# Mutating a nanobody against UPF0237 protein CLMAG_52850

The target is the bacterial UPF0237 protein CLMAG_52850.

Target sequence: MKSFVTVLGNDKVGIIHEVTSVLSKNNVNILDINQTLLEGYFTMVMLVDLSKMEIDFTELKDKLESKANEIEVSIKIQRADIFNSMYKI

Starting nanobody, numbered sequentially along the chain: DVQLVESGGGVVQPGGSLRLSCVASGYTGSFSVMGWYRQAPGKEREKVAHIVILNQAYYADSAKGRFTISRDESKNTVYLQMNSLRPEDTAAYYCRARAGRSGELYWGQGTLVTVSS

Folding the sequences together gives this model.
Amino acid sequence: MKSFVTVLGNDKVGIIHEVTSVLSKNNVNILDINQTLLEGYFTMVMLVDLSKMEIDFTELKDKLESKANEIEVSIKIQRADIFNSMYKI
Amino acid sequence: DVQLVESGGGVVQPGGSLRLSCVASGYTGSFSVMGWYRQAPGKEREKVAHIVILNQAYYADSAKGRFTISRDESKNTVYLQMNSLRPEDTAAYYCRARAGRSGELYWGQGTLVTVSS
């Protein structure tokens, strides 16, 4: 199962570390990452693989929201839209 | 100079409601984070709630279900709607804002909330 993780907030030291630590601790692999600064704001989108994670999606979402609270950024996780691939079947 | 001015504090009975406002002046950009902190006598200042870019809101456990933070970006204003107030909510309430580009933090002077019968 794949998901997108989106991070938006002030650019400050350690954002990537804080977010990827939550992912790695729960056996979530990063498949792709795009990070940029837009008008000085930190923006990052990651495609992640949840297939080997030992917690469920709701628990991962709660851990990411707790981290977002702690570092005062926006973090959203959404299941990847595989509708187009499945729809073609 | 950037200034944060709180208003809406006062004395209210338990179970009552208050709405705090914080207006930022002297800043032409946007704030990436705005929030409310409180400090009761003899206690350390604690976060009550904050709201980030895209209006995602976060609350301290003591505030969940009773308080609602919101913002009006067009007026650089953040609000705290406080319902079902309890005596332990008695504190000075401070507005905090973080500038979107510089990351600089600003604090208001505070507004007093007293909950007593």

All structures and binding effects here are model predictions, and experiments might show something different.

1. If the Y58F variant were built, would it beat the starting nanobody at binding the target? Most likely, yes, according to the prediction. Y58, in the binder's CDR2, rests against A68 and N69 on a target helix, and F58 keeps the same partners. The mutation removes only the hydroxyl, which has no hydrogen bond to the target. The ring therefore seems to be the useful part, and dropping the hydroxyl may spare the cost of drawing a polar group out of water. Y58F is carried forward, and this variant becomes the running best.

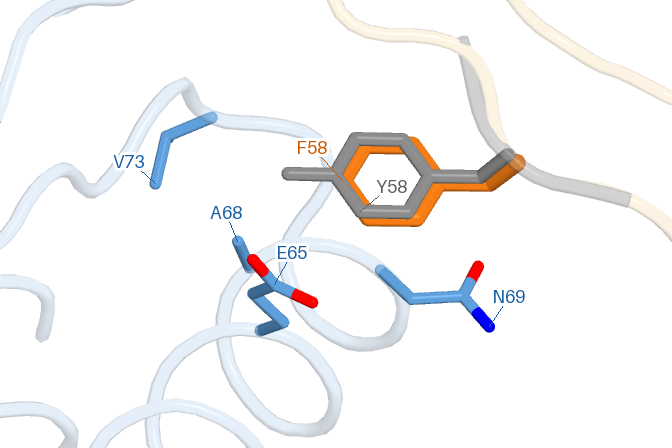
Y58F beside target residues E65, A68, N69 and V73, with the old side chain in gray, the new one in orange and the target's residues in blue. These views use one predicted model apiece and draw its polar contacts as dashes; the text follows the consensus of the predictions, so the two can differ.

2. Will L54R+R96I let the binder engage the target more strongly? No, it is predicted to bind far less strongly. In the running best, L54 in CDR2 touches the target's L8, and R96 in CDR3 forms a salt bridge with the target's E72. The variant cannot be placed reliably, so its contacts are unknown. Isoleucine cannot form that salt bridge, and arginine at 54 would bring a long, charged side chain near the target's greasy L8 and positive K76. Either mutation could be responsible, and neither is kept.

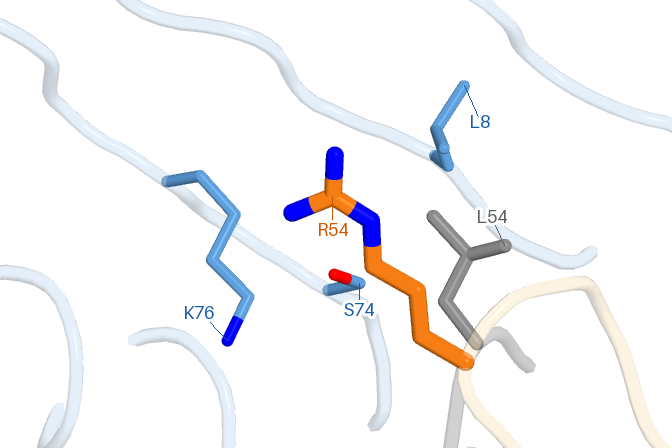
The L54R site with target residues L8, S74 and K76.

3. Following V33R, how does the binder compare with the running best? Its predicted binding is far worse. V33, in CDR1, sits against E72 in a target loop. An arginine might look like a natural partner for that glutamate, but the variant has no dependable binding position. The binder's K47 and R96 already pair with E72, so a plausible reading is that arginine crowds a tight spot and adds surplus positive charge. V33 stays.

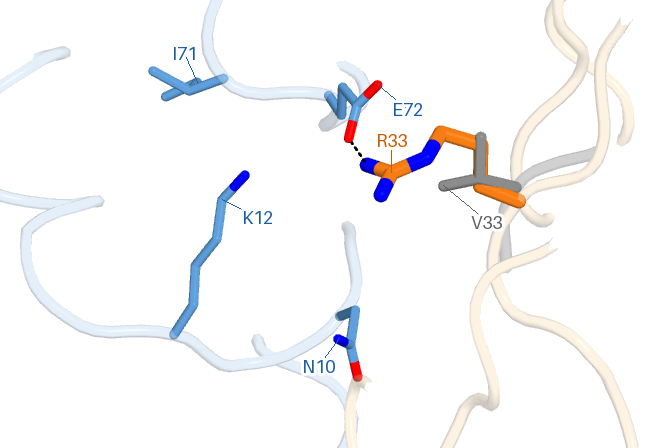
V33R with target residues N10, K12, I71 and E72.

4. Suppose only variants that improve binding are worth making. Does Q56G qualify? It does not, as predicted binding drops sharply. In the running best, Q56 in CDR2 only grazes the target's E65 and the stretch from V73 to K76, and G56 makes no lasting contact. Other contacts also disappear: binder V52 leaves target S74, binder I53 leaves target L8, and the backbone of binder A99 loses its hydrogen bond to target N10. These wider losses suggest that glutamine helps seat CDR2, while flexible glycine lets it shift. Q56 is retained.

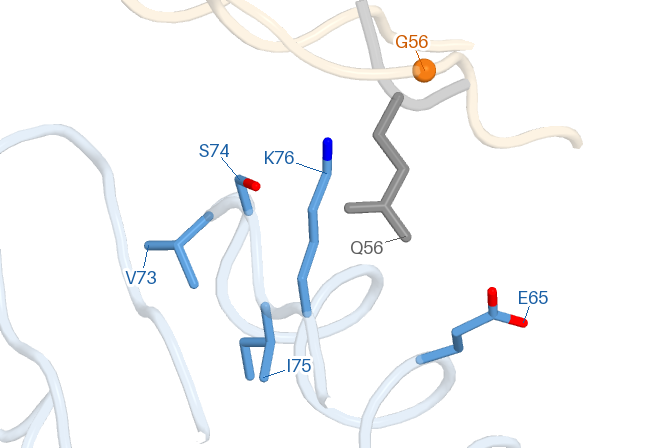
Q56G with target residues E65, V73, S74, I75 and K76.

5. Would a binder carrying F58T+R98S outdo the running best? Probably not, since it is predicted to fall far short. Beforehand, the binder's F58 covers target A68 and N69, and R98 in CDR3 leans on target N10. Afterwards, no trustworthy arrangement of the complex emerges. Both mutations put a small polar residue in place of a large one, which could remove support at two separate patches. The trial cannot divide the blame between them, and both are dropped.

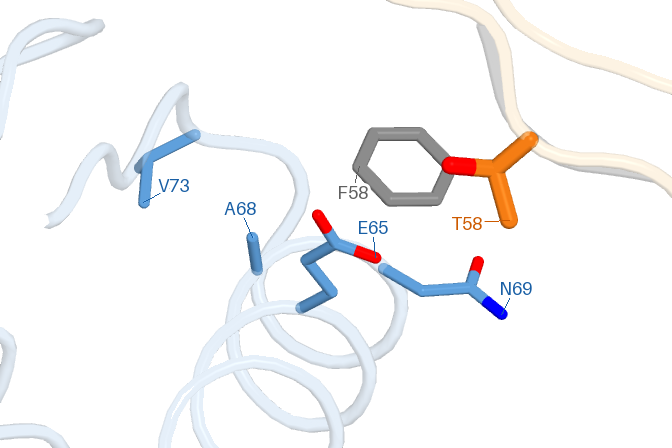
F58T with target residues E65, A68, N69 and V73, the variant laid onto the earlier design's pose.

6. Will I53L+F58L tighten the binder's hold on the target? No, the hold is expected to weaken. I53 in CDR2 lies against the target's strand residues L8 and Y41, and L53 keeps these and adds G9. L58 still reaches the target's A68 and N69. Elsewhere, binder K47 gains a hydrogen bond to the backbone of target N69 and binder Q56 meets target K76, but the binder's V33 and H50 both come away from target E72. The new side chains remain hydrophobic, so their altered shapes may be disturbing the fit around E72. Neither is isolated here, and neither is kept.

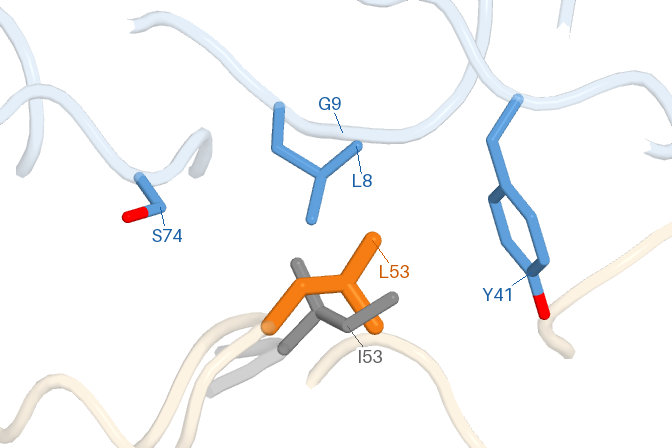
I53L with target residues L8, G9, Y41 and S74.

7. How does binding with F58E compare with that of the running best? It is predicted to be much worse. Where F58 lies on target A68 and N69, E58 touches A68 and S74, hydrogen-bonds to the backbone of I75 and forms a salt bridge with K76. The binder settles differently, with its Y37, K47 and H50 gaining hydrogen bonds to target E72, the N69 backbone and the V73 backbone, respectively. However, binder K47 loses its salt bridge with E72, binder V52 leaves E72, and binder S30 loses its hydrogen bond to target Y41. The new polar contacts apparently cannot repay the loss of the ring and the original seating. F58 stays.

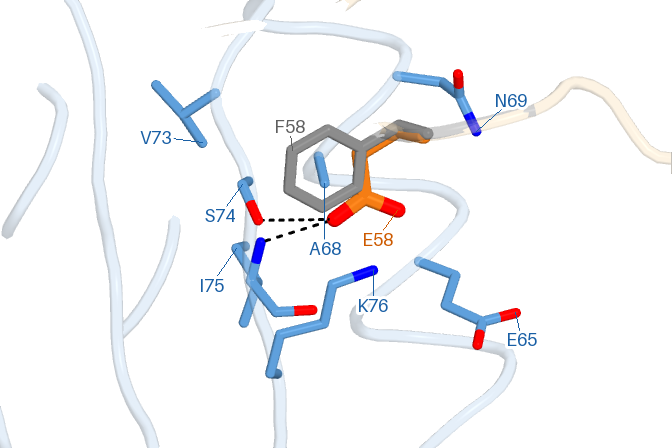
F58E with target residues E65, A68, N69, V73, S74, I75 and K76, the old binder laid onto the new pose.

8. If a mutation must improve binding to earn a place, does G100M earn one? No, computed binding goes down. G100 in CDR3 hydrogen-bonds through its backbone to the target's N10. M100 preserves that bond and adds contact with the target's Y41, while the binder's S30 loses its hydrogen bond to the same tyrosine. A side chain here may intrude on CDR1, or the loop may need backbone angles that come easily only to glycine. G100 is retained.

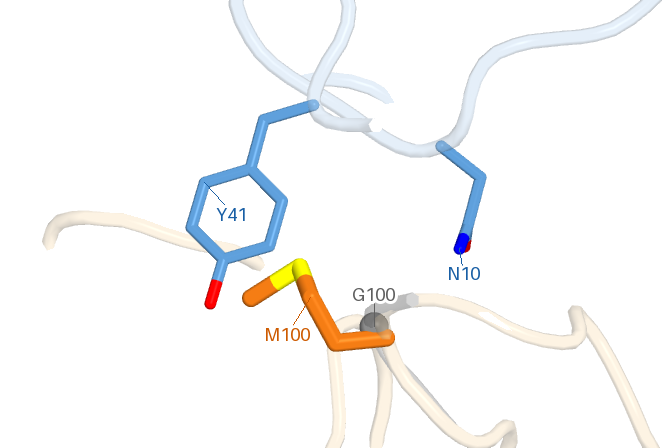
G100M with target residues N10 and Y41.

9. Assuming the S32L variant were made, would it bind better than the running best? Probably not, as the prediction puts it behind. S32 in CDR1 hydrogen-bonds to the target's N10, whereas L32 presses against G9, N10 and Y41 without that bond. The binder's S30 and I53 both lose their contacts with Y41, although its Q56 and F58 pick up target K76 and E65, respectively. Leucine seems too bulky for this spot, displacing neighbours as well as giving up a polar contact. It is not kept.

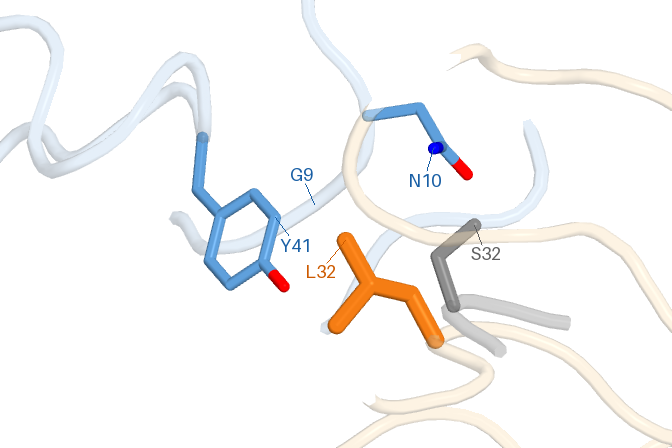
S32L with target residues G9, N10 and Y41.

10. Will R98Q make the binder engage the target more strongly? No, it is predicted to bind about as strongly. The binder's R98 rests against target N10, and Q98 does likewise. Arginine has no salt bridge with the target here, so its charge appears dispensable when another fairly long polar side chain takes its place. The running best is unchanged.

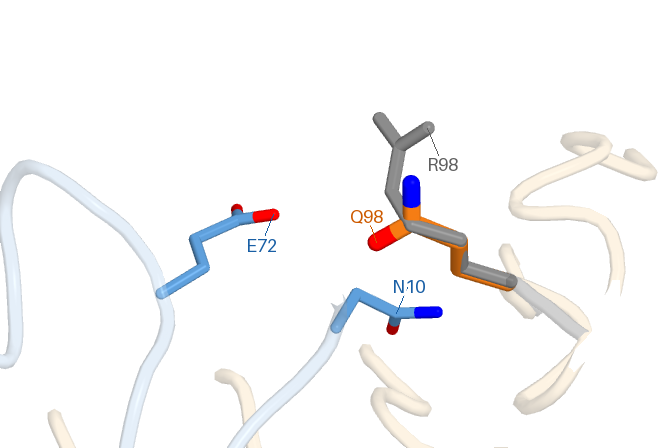
R98Q with target residues N10 and E72.

11. With G100F in place, how does the binder measure up to the running best? Its modelled binding is worse. The binder's F100 keeps the backbone hydrogen bond that G100 makes to target N10, and adds contact with G9, N10 and Y41. In exchange, binder S30 loses its hydrogen bond to Y41 and binder I53 comes off that ring. As with methionine, the added bulk seems to compete with residues already serving this patch. G100 stays.

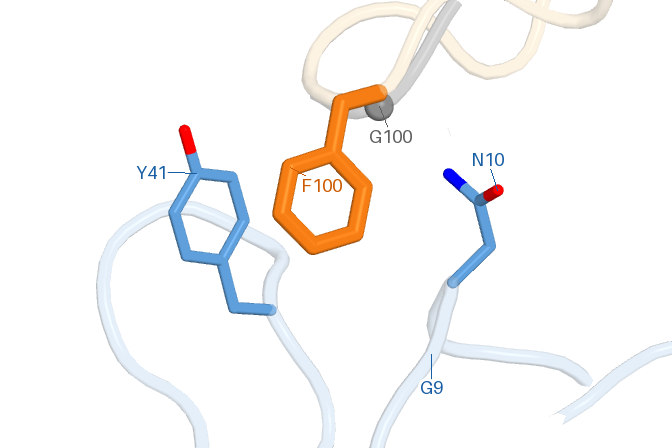
G100F with target residues G9, N10 and Y41.

12. On a budget that covers only better binders, does F58V qualify? It does not, because predicted binding falls steeply. The binder's F58 spans target A68 and N69, while the valine variant finds no convincing position on the target. Valine is hydrophobic too, but it is short and branches close to the backbone. The helix seems to call for the reach and flat face of a ring, which also fits the results of the variants containing leucine, threonine or glutamate here. F58 is retained.

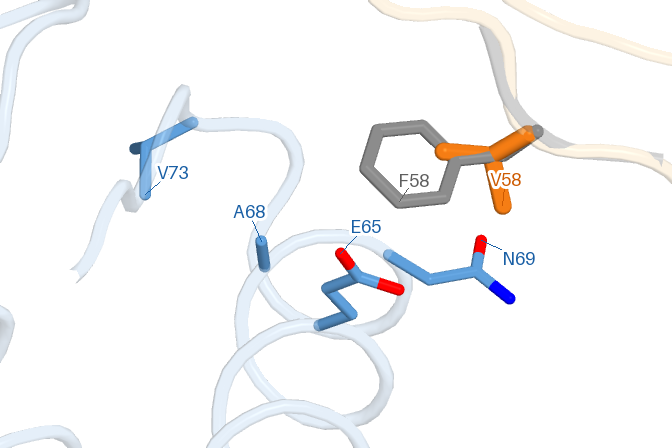
F58V with target residues E65, A68, N69 and V73, the variant laid onto the earlier design's pose.

13. If S32G+R98Q were built, would it beat the running best? Most likely, yes, as its predicted binding is stronger. Binder S32 hydrogen-bonds to target N10, and G32 does so through its backbone. At binder position 98, arginine's contact with N10 gives way to a hydrogen bond from the glutamine's backbone, while binder A99 loses its backbone bond to N10. R98Q alone made no clear difference in trial 10, which points to S32G, either by itself or in concert with Q98. Removing the side chain may let the binder's backbone approach N10 more comfortably, consistent with the setback from leucine. Both mutations join Y58F in the new running best.

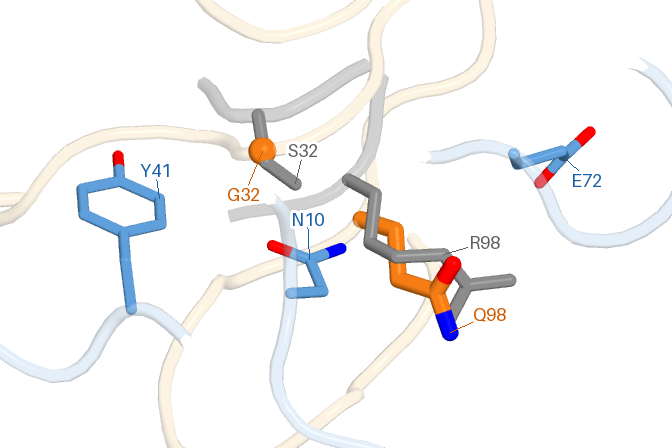
S32G+R98Q with target residues N10, Y41 and E72.

14. Will S30R strengthen the binder's grip? No, the grip is predicted to stay about the same. In the current running best, S30 in CDR1 only brushes the target's Y41. R30 hydrogen-bonds to Y41 through its backbone, which does not require an arginine side chain. That side chain finds no partner on the target, so it seems tolerated without being useful. S30 stays.

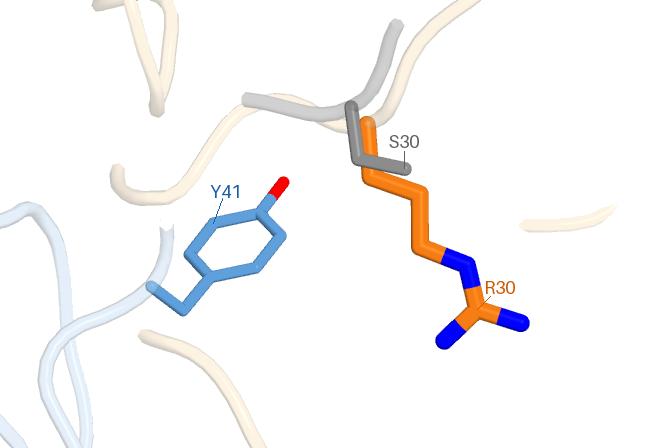
S30R with target residue Y41.

15. Following F58Y, how does the binder compare with the running best? It is predicted to bind worse. Both rings lie against the target's A68 and N69, so the contacts alone do not explain the difference. The restored hydroxyl again finds no hydrogen bond to the target. This mirrors trial 1 and suggests that the preference for a plain ring survives the mutations at binder positions 32 and 98. F58 is kept.

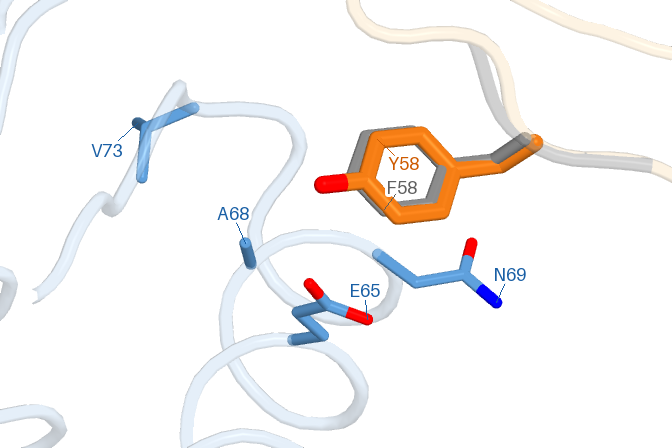
F58Y with target residues E65, A68, N69 and V73.

16. If only gains in binding count, does I53T+G100I make the cut? No, expected binding declines. Binder I53 touches target L8, G9 and Y41, while T53 keeps L8 and Y41, loses G9 and adds a backbone hydrogen bond to S74. Binder G100 now only skims target N10, D11, G40 and Y41, whereas I100 sits against N10, G40 and Y41. In addition, binder L54 reaches target K76, binder Q98 leans on N10, and binder A99 regains its backbone bond to N10. These gains leave the decline unexplained. A less hydrophobic residue at 53 or bulk at 100 could account for it, the latter agreeing with trials 8 and 11. Neither mutation is kept.

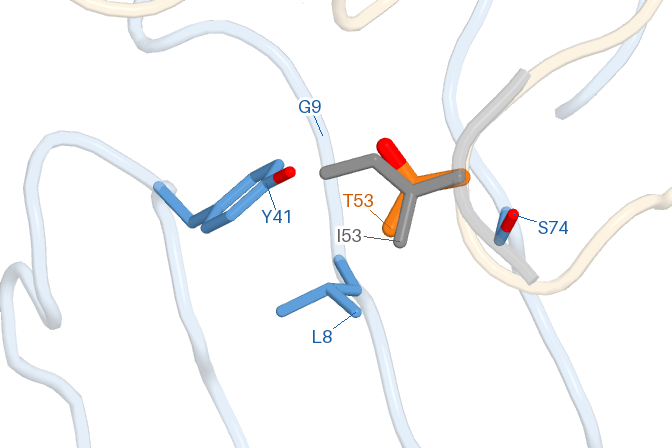
I53T with target residues L8, G9, Y41 and S74.

17. Would the L54G variant bind the target better than the running best? Most likely, yes, by the prediction. Binder L54 rests on target L8, while G54 makes only glancing contact with L8 and K76. Nearby, the binder's Q56 now settles against target S74. Glycine may ease the turn in CDR2 and let Q56 lie closer to the target strand, which would outweigh the lost leucine contact. L54G is carried forward.

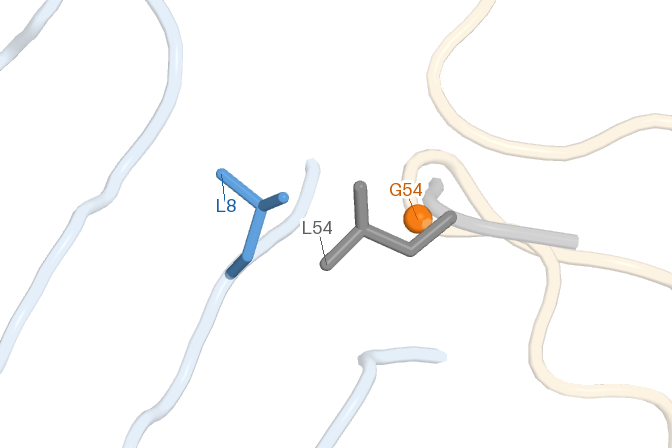
L54G with target residue L8.

The best design overall carries S32G+L54G+Y58F+R98Q. It is predicted to bind far better than the starting nanobody, although its modelled interface is only moderately certain.

Final sequence: DVQLVESGGGVVQPGGSLRLSCVASGYTGSFGVMGWYRQAPGKEREKVAHIVIGNQAFYADSAKGRFTISRDESKNTVYLQMNSLRPEDTAAYYCRAQAGRSGELYWGQGTLVTVSS

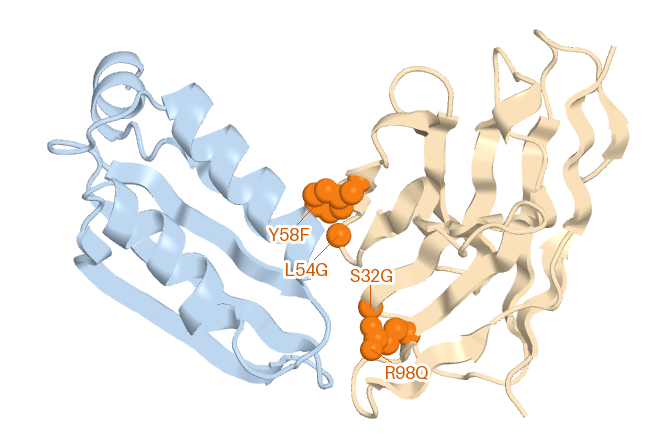
The whole final complex, with the target in pale blue, the binder in pale orange and the side chains that differ from the start as orange spheres.

For this target, the predictions favor a binder built around CDR2. Binder position 58 suits a plain aromatic ring against the target's A68 and N69. Hydrophobic V52 covers the target's E72 to S74, I53 covers its L8, G9 and Y41, and polar Q56 hydrogen-bonds to its S74 and the backbone of its I75. Glycine is preferred over leucine at binder position 54. Target E72 is held by salt bridges from the binder's K47 and R96, with compact V33 and H50 alongside, though of these only V33 was tested on its own.

Around target N10 and Y41, the predictions favor backbone hydrogen bonds and little bulk, with glycine at binder position 100 and, together with Q98, at 32. Binder position 30 accepts serine or arginine, and 98 accepts arginine or glutamine. The predictions argue against large side chains at 32 and 100, arginine at 33, glycine at 56, and either losing the ring or adding a hydroxyl at 58. Extra contacts tend not to pay here when they displace those already in place.